# Mutating a minibinder against a MOFRL domain-containing protein from Azospirillaceae

Target: MNGSGEPVPPWRNNAMTQTPPDLLRQLYQTALAASADRQSHPTRDRSATARSAAMALTSDLGLEAIQLETVPDAGIPALVRPHADLARATPPGTVIFSSASPQRLRGQDNLARNLSYLLGLGLALDGARDIWALAADTEGLDSGGAAAGALLHPDSLSRALALGLEPGSLLDQGEALHFFASLNDLLPPAPAEARIRDFRAILVL

Starting binder: MSRRRRRRRFTFDYDGVTFRLTLYSSDDDDEFIELLPDGSLRLRRSPDSDPITFPPERIVLREKEEVEE

Co-folded model of the target and the binder:
Amino acid sequence: MNGSGEPVPPWRNNAMTQTPPDLLRQLYQTALAASADRQSHPTRDRSATARSAAMALTSDLGLEAIQLETVPDAGIPALVRPHADLARATPPGTVIFSSASPQRLRGQDNLARNLSYLLGLGLALDGARDIWALAADTEGLDSGGAAAGALLHPDSLSRALALGLEPGSLLDQGEALHFFASLNDLLPPAPAEARIRDFRAILVL
Amino acid sequence: MSRRRRRRRFTFDYDGVTFRLTLYSSDDDDEFIELLPDGSLRLRRSPDSDPITFPPERIVLREKEEVEE
Repeated sequence: MNGSGEPVPPWRNNAMTQTPPDLLRQLYQTALAASADRQSHPTRDRSATARSAAMALTSDLGLEAIQLETVPDAGIPALVRPHADLARATPPGTVIFSSASPQRLRGQDNLARNLSYLLGLGLALDGARDIWALAADTEGLDSGGAAAGALLHPDSLSRALALGLEPGSLLDQGEALHFFASLNDLLPPAPAEARIRDFRAILVL
Repeated sequence: MSRRRRRRRFTFDYDGVTFRLTLYSSDDDDEFIELLPDGSLRLRRSPDSDPITFPPERIVLREKEEVEE
């Protein structure tokens, strides 16, 4: 054995094939699979089932899980700053799970907020290194069904600026779909049977 | 002698929004949220992490619970 290799992070050890965005995709795909089980006839949102399945996989991967809820309900601007600050305070190896506010779900069925949340989070993170995020809903309400959601990378803002986009203006205009589509960071449409109204995860590595 | 796992739950206000944070995999001996003498909140995942400190005009801790599993 040639004895001069540089140390690597645990999740990249031994020729791992998974990048941080792929890890988030894996959590989401696990949530989709768990939610697509049609053995019960739930009439509603399967987001809690999806989150539980993703949290179980998080533990199996040797990562820590945090659940963050709002009480009482708050709008998207009130959520992104606390989420960004918590993510920056969270040590590597953690996934922060959250959900859309329950009261907004009651007042506005089919919330079209996941992409706006994710763009707002990106602005609040301001390119923070080693933090990725994913937000999705299986009806694709943010995009009329064209995408289930999107991924946020540490370099998302810089890539958008290089394309001549103005992220803050896009958020203010309700154009988060355009932002993530331009970066090629949209998630494909999801199976309708999964019925996840929101799946929100922040990966801190 | 084994220790029972306990979830820790924190309820705090941040900029007028009430949050509830639940730690699922935390060691009982780790202090994630600490209230400082000047009213500031310090967030730290582990003793080896760099903490972030928030002034009391931004964050107010309302309740800290330990919930038996």

Nothing here was measured: every structure and every effect on binding is a prediction.

## Tyr14 to Glu, Arg58 to Lys

The first candidate put glutamate in place of the binder's Tyr14 and lysine in place of Arg58. The predicted effect on binding was detrimental, and the starting design remained the incumbent. Tyr14, on the first strand, had rested against the target's helical Arg81, Pro82 and Asp85, hydrogen-bonding to the aspartate. Glutamate might repel that acid, while lysine kept position 58's positive charge, previously near target Arg81. The candidate could not be placed reliably.

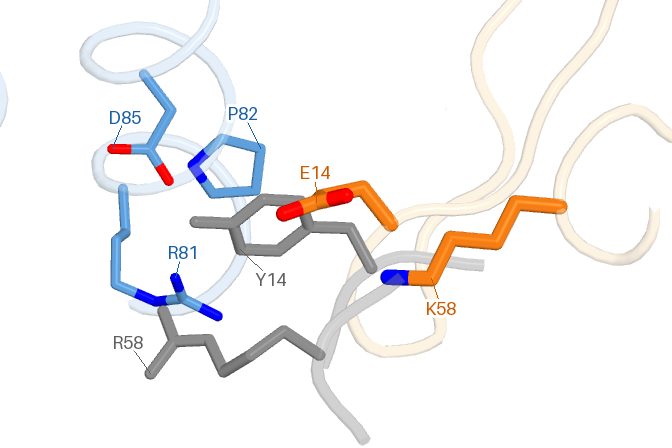
Glutamate for Tyr14 and lysine for Arg58 with target Arg81, Pro82 and Asp85; old side chains are gray, new ones orange and target residues blue. These views use one predicted model apiece and draw its polar contacts as dashes; the text follows the consensus of the predictions, so the two can differ.

## Thr18, Arg20 and Tyr24 to His, Arg45 to Met

With histidine in place of Thr18, Arg20 and Tyr24, and methionine in place of Arg45, the variant was predicted to bind worse than the incumbent. The first three lay on the binder's second strand, which paired with a target strand. The mutations removed Arg20's salt bridge to target Glu69, loop residue Arg45's to target Glu64, and the tyrosine that met target Met55 and Gln67. The pose became uncertain, and no single mutation could be blamed.

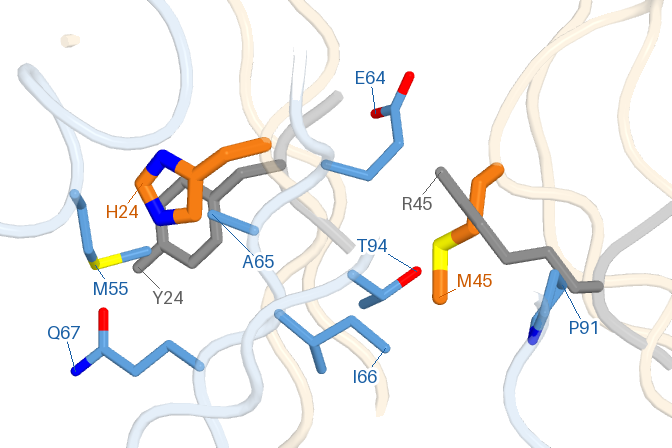
Histidine for Tyr24 and methionine for Arg45, with target Met55, Glu64, Gln67 and Pro91.

## Asp29 to Arg, Glu69 to Asp

Given arginine in place of Asp29 and aspartate in place of its own Glu69, the binder was expected to bind more strongly and became the incumbent. Neither original residue had made steady contact. Arg29, in the binder's helix, reached target Glu64 and Pro91 and hydrogen-bonded to Thr94, while binder Phe32 gained target Thr90 and Pro91. Reversing the charge near a glutamate plausibly helped; the terminal Asp69 stayed uninvolved.

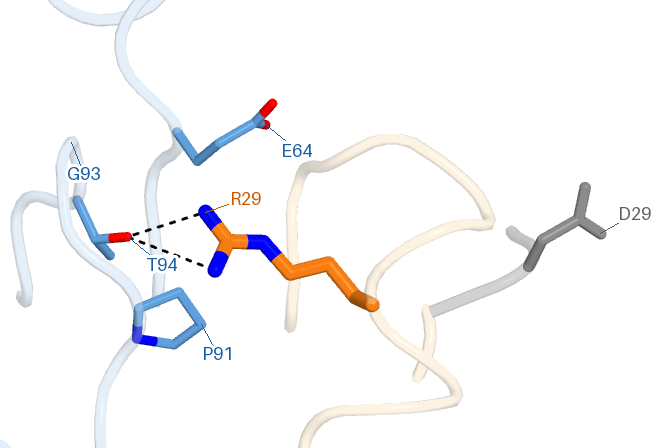
Arginine for Asp29 with target Glu64, Pro91 and Thr94, the old binder overlaid on the new pose.

## Arg20 and Arg45 to Lys

The modelled effect of lysine in place of both Arg20 and Arg45 was detrimental. Lys20 kept the backbone bond to target Glu69 but lost the salt bridge. Arg45 had hydrogen-bonded to the target backbone at Arg88, Thr90 and Leu205, whereas Lys45 merely lay against Pro91 and Pro92. Charge alone apparently could not replace arginine's branched array of hydrogen-bond donors.

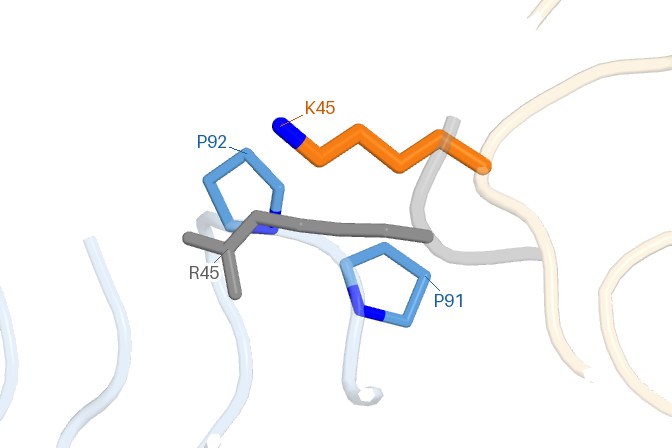
Lysine for Arg45 with target Pro91 and Pro92, the old binder overlaid on the new pose.

## Thr18 to Leu, Arg20 to Asn, Ile52 to Leu, Ile59 to Val

This candidate had leucine in place of Thr18 and Ile52, asparagine in place of Arg20 and valine in place of Ile59. According to the prediction, it bound better than the incumbent, which it replaced. Leu18 and Asn20 preserved backbone pairing with target Val71 and Glu69, so the lost salt bridge seemed dispensable. Ile52, on the fifth strand, had touched only target Ala89; leucine also reached Asp85 and Leu86, perhaps fitting that helix better. Binder Phe12 gained target Leu86 too, and Val59 made no steady contact. The credit could not be divided.

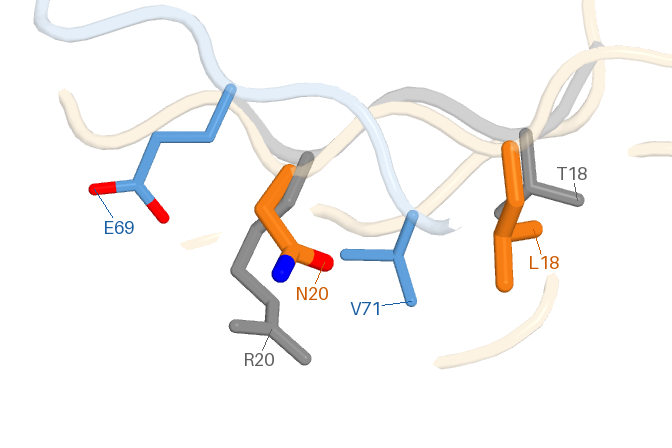
Asparagine for Arg20 and leucine for Thr18, with target Glu69 and Val71.

## Tyr14 to Glu, Asp30 to Arg

With glutamate in place of Tyr14 and arginine in place of Asp30, the binder was predicted to bind far more weakly. No dependable pose emerged. Asp30 had lacked steady contacts, so suspicion fell again on exchanging the ring beside target Pro82 and Asp85 for an acid.

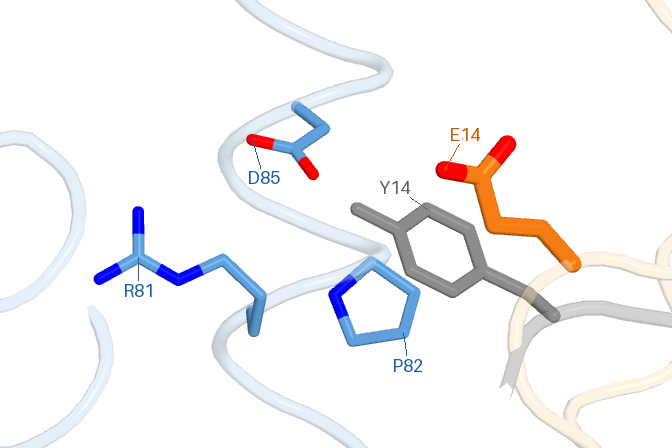
Glutamate for Tyr14, with target Arg81, Pro82 and Asp85.

## Tyr14 to Trp, Thr22 to Ser

The computed effect of tryptophan in place of Tyr14 and serine in place of Thr22 was strongly detrimental. Tryptophan still covered target Pro82 and Asp85 but made no hydrogen bond to the latter, and binder Phe12 and Leu52 lost target Leu86. Ser22 kept its backbone bond to target Gln67. An aromatic ring alone seemed insufficient at position 14, although serine's lower strand propensity may also have mattered.

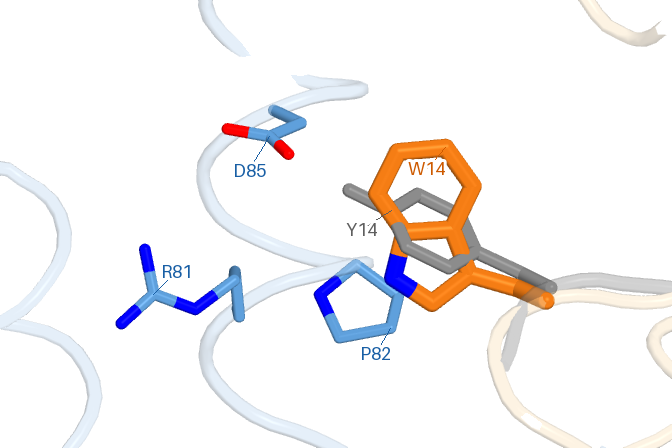
Tryptophan for Tyr14, with target Arg81, Pro82 and Asp85.

## Phe32 to Asp, Arg45 to Lys

A variant with aspartate in place of Phe32 and lysine in place of Arg45 was predicted to bind far worse than the incumbent. Its position on the target was uncertain. Phe32 had nestled against target Ile66, Thr90 and Pro91, a largely nonpolar patch that would probably resist a charge. Arg45, hydrogen-bonded to the target backbone at Thr90 and Leu205, was lost from the same region.

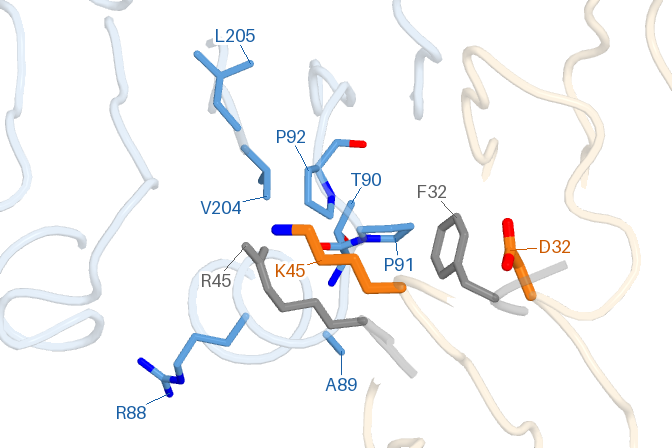
Lysine for Arg45 and aspartate for Phe32 with target residues 88–92, Val204 and Leu205, the variant overlaid on the earlier pose.

## Arg3 to Gln, Phe19 to Tyr

With glutamine in place of Arg3 and tyrosine in place of Phe19, the binder was expected to bind about as strongly as before, so the incumbent stayed. Arg3's hydrogen bond to target Ser59 dwindled to a grazing contact. On the pairing strand, Tyr19 retained target Leu68, Thr70 and Pro82, losing Leu79 but hydrogen-bonding to the backbone of Ala78. Gains and losses may have cancelled.

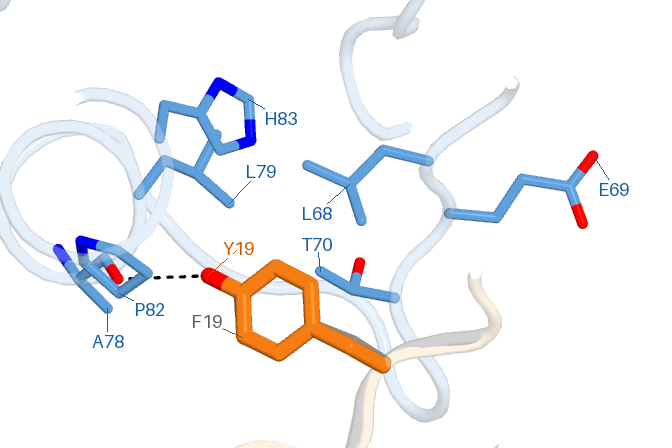
Tyrosine for Phe19, with target Leu68, Thr70, Ala78, Leu79 and Pro82.

## Arg9 to Phe, Arg29 to Gln

The predicted effect of phenylalanine in place of Arg9 and glutamine in place of Arg29 was roughly neutral, and neither was kept. Position 9 made no steady contact either way. Arg29 had by then formed a salt bridge with target Glu64, which glutamine only touched. Perhaps removing the original aspartate had mattered more than adding a positive charge.

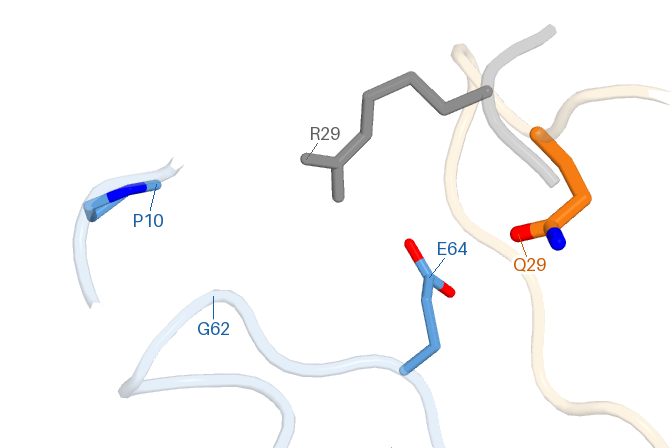
Glutamine for Arg29, with target Pro10, Gly62 and Glu64.

## Tyr24 to Leu, Asp30 to Ser, Leu35 to Gln, Leu52 to Val

This candidate carried leucine in place of Tyr24, serine in place of Asp30, glutamine in place of Leu35 and valine in place of Leu52. According to the prediction, it bound far worse than the incumbent. Leu24 kept target Met55 but lost Ala65, backbone bond included. The shorter Val52 reached only target Ala89, giving up Asp85 and Leu86. Both losses could have contributed. Positions 30 and 35 had no steady target contact, though effects on folding remained possible.

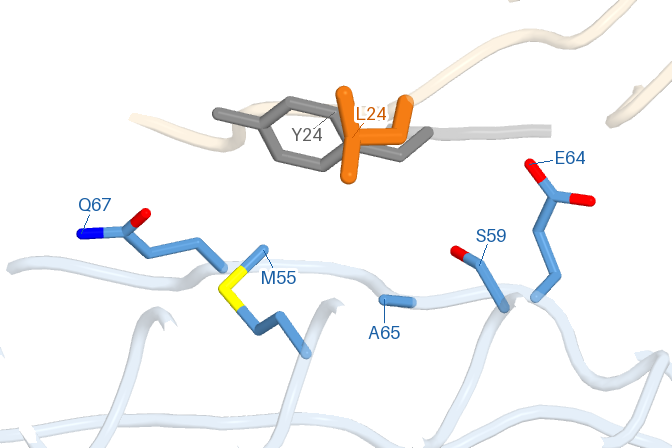
Leucine for Tyr24, with target Met55, Ala65 and Gln67.

## Arg44 to Val, Leu52 to Phe

With valine in place of Arg44 and phenylalanine in place of Leu52, the modelled binder bound far more weakly. Loop residue Arg44 had only brushed target Ala89, and valine made no steady contact. Phe52 met target Arg88 and Ala89 but left Asp85 and Leu86, while binder Val17 lost target Thr70 and Ala74. The ring may have been too bulky for leucine's niche.

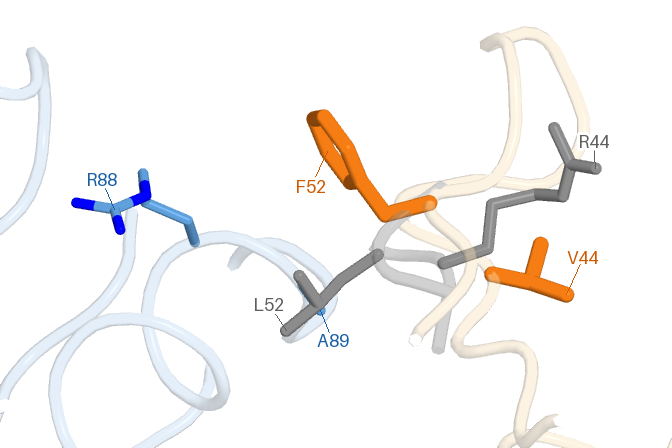
Phenylalanine for Leu52 and valine for Arg44 with target Arg88 and Ala89, the old binder overlaid on the new pose.

## Asp13 to Ser, Leu43 to Phe

The computed effect of serine in place of Asp13 and phenylalanine in place of Leu43 was favorable, making this candidate the incumbent. Position 13 had no steady contact before or after. Leu43, on the fourth strand, had scarcely reached target Leu86 and Ala89; phenylalanine settled against Leu86, plausibly filling a hydrophobic gap. Binder Arg5 also gained hydrogen bonds to target Thr58 and the backbone of Met55 and Leu63, with no obvious link to either mutation.

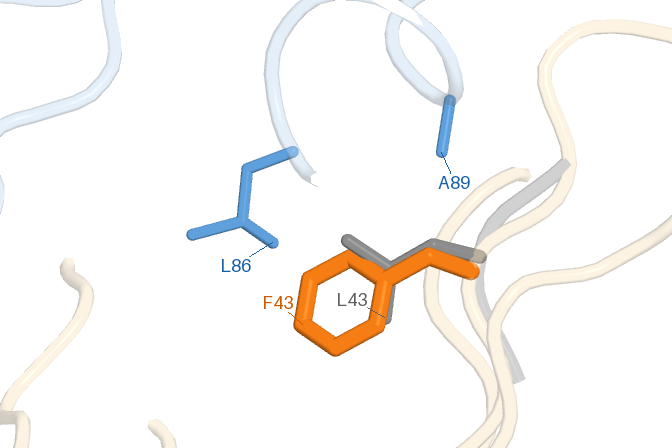
Phenylalanine for Leu43, with target Leu86 and Ala89.

## Asn20 to Phe, Thr22 to Gln

With phenylalanine in place of Asn20 and glutamine in place of Thr22, the variant was predicted to bind worse than the incumbent. Backbone bonds to target Glu69 and Gln67 survived, and Phe20 added contact with target Val71, so local contacts did not explain the decline. Farther away, binder Arg5 lost its bonds to target Met55 and Thr58.

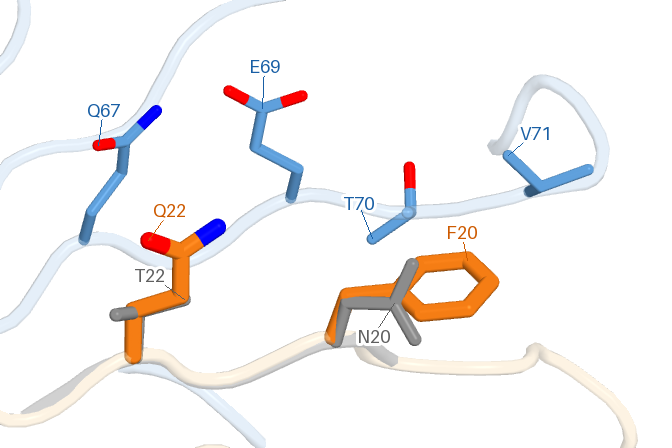
Phenylalanine for Asn20 and glutamine for Thr22, with target Gln67, Glu69 and Val71.

## Arg5 to Asn, Phe43 to Trp

Given asparagine in place of Arg5 and tryptophan in place of Phe43, the binder was expected to bind far more weakly. Asn5 kept none of arginine's hydrogen bonds. Trp43 spread across target Asp85, Leu86 and Ala89, but binder Leu52 lost Leu86, suggesting crowding. Either mutation could have been responsible.

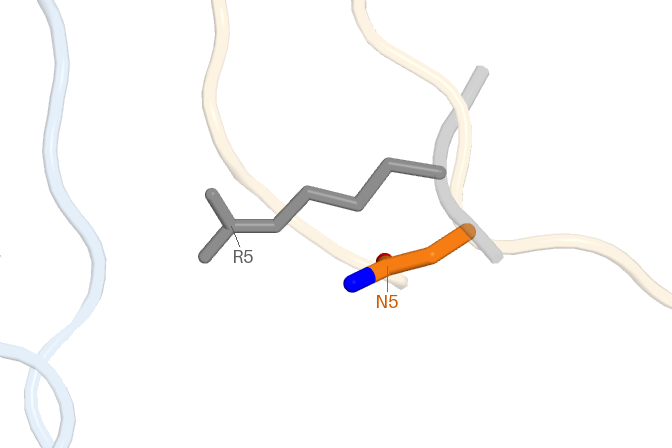
Asparagine for Arg5, the old binder overlaid on the new pose, with no target residue near enough to draw.

## Arg5 to Lys, Tyr14 to Phe

The predicted effect of lysine in place of Arg5 and phenylalanine in place of Tyr14 was detrimental. Lys5 made no steady contact despite keeping the charge. Phe14 touched target Pro82, Asp85 and Leu86 but lacked the hydroxyl that had bonded to Asp85. Both changes removed hydrogen bonds, and their costs could not be separated.

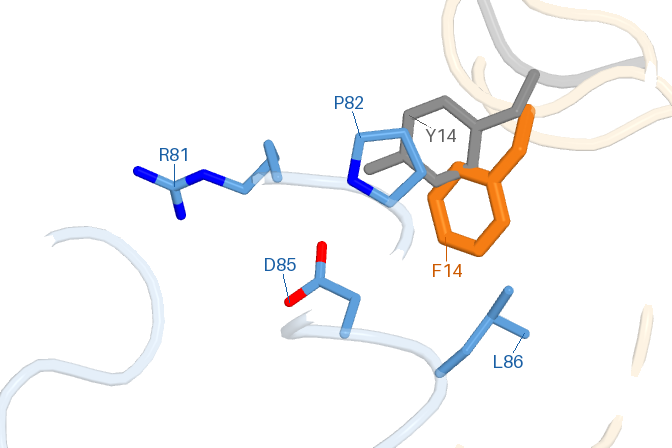
Phenylalanine for Tyr14, with target Arg81, Pro82, Asp85 and Leu86.

## The resulting binder

The best design carried Ser13, Leu18, Asn20, Arg29, Phe43, Leu52, Val59 and Asp69. It was predicted to bind far better than the starting design, with a confidently modelled interface.

Final binder: MSRRRRRRRFTFSYDGVLFNLTLYSSDDRDEFIELLPDGSLRFRRSPDSDPLTFPPERVVLREKEEVED

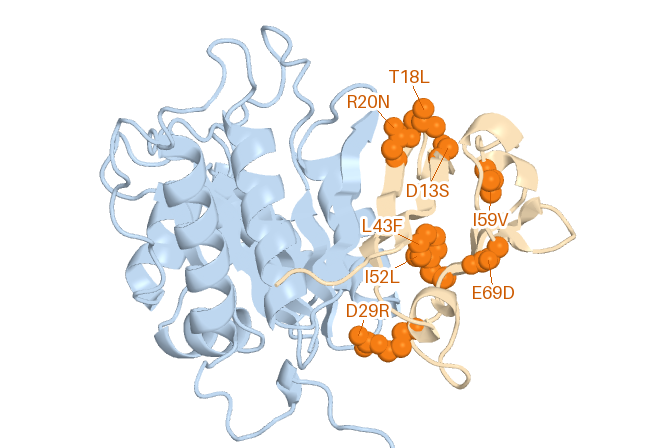
The final complex, with the target pale blue, the binder pale orange and side chains differing from the start as orange spheres.

## What this target wants

The predictions favored a binder strand, residues 18 to 24, paired with target Ala65, Gln67, Glu69 and Val71. It offered nonpolar side chains to target Ile66 and Leu68: phenylalanine or tyrosine at 19 and leucines at 21 and 23. Tyr24 covered target Met55, and position 20 needed no salt bridge.

Around target Leu86, the predictions favored Phe12, Phe43 and Leu52, with Phe32 against target Ile66 and Pro91. Polar anchors came from Tyr14's hydroxyl at target Asp85 and from arginines at 5 and 45, which bonded to target backbone. Position 29 accepted arginine or glutamine.

Although mutations were never tested singly, the predictions argued against replacing Tyr14, substituting lysine for the anchoring arginines, putting an acid at 32 or tryptophan at 43, and making position 52 smaller or bulkier than leucine.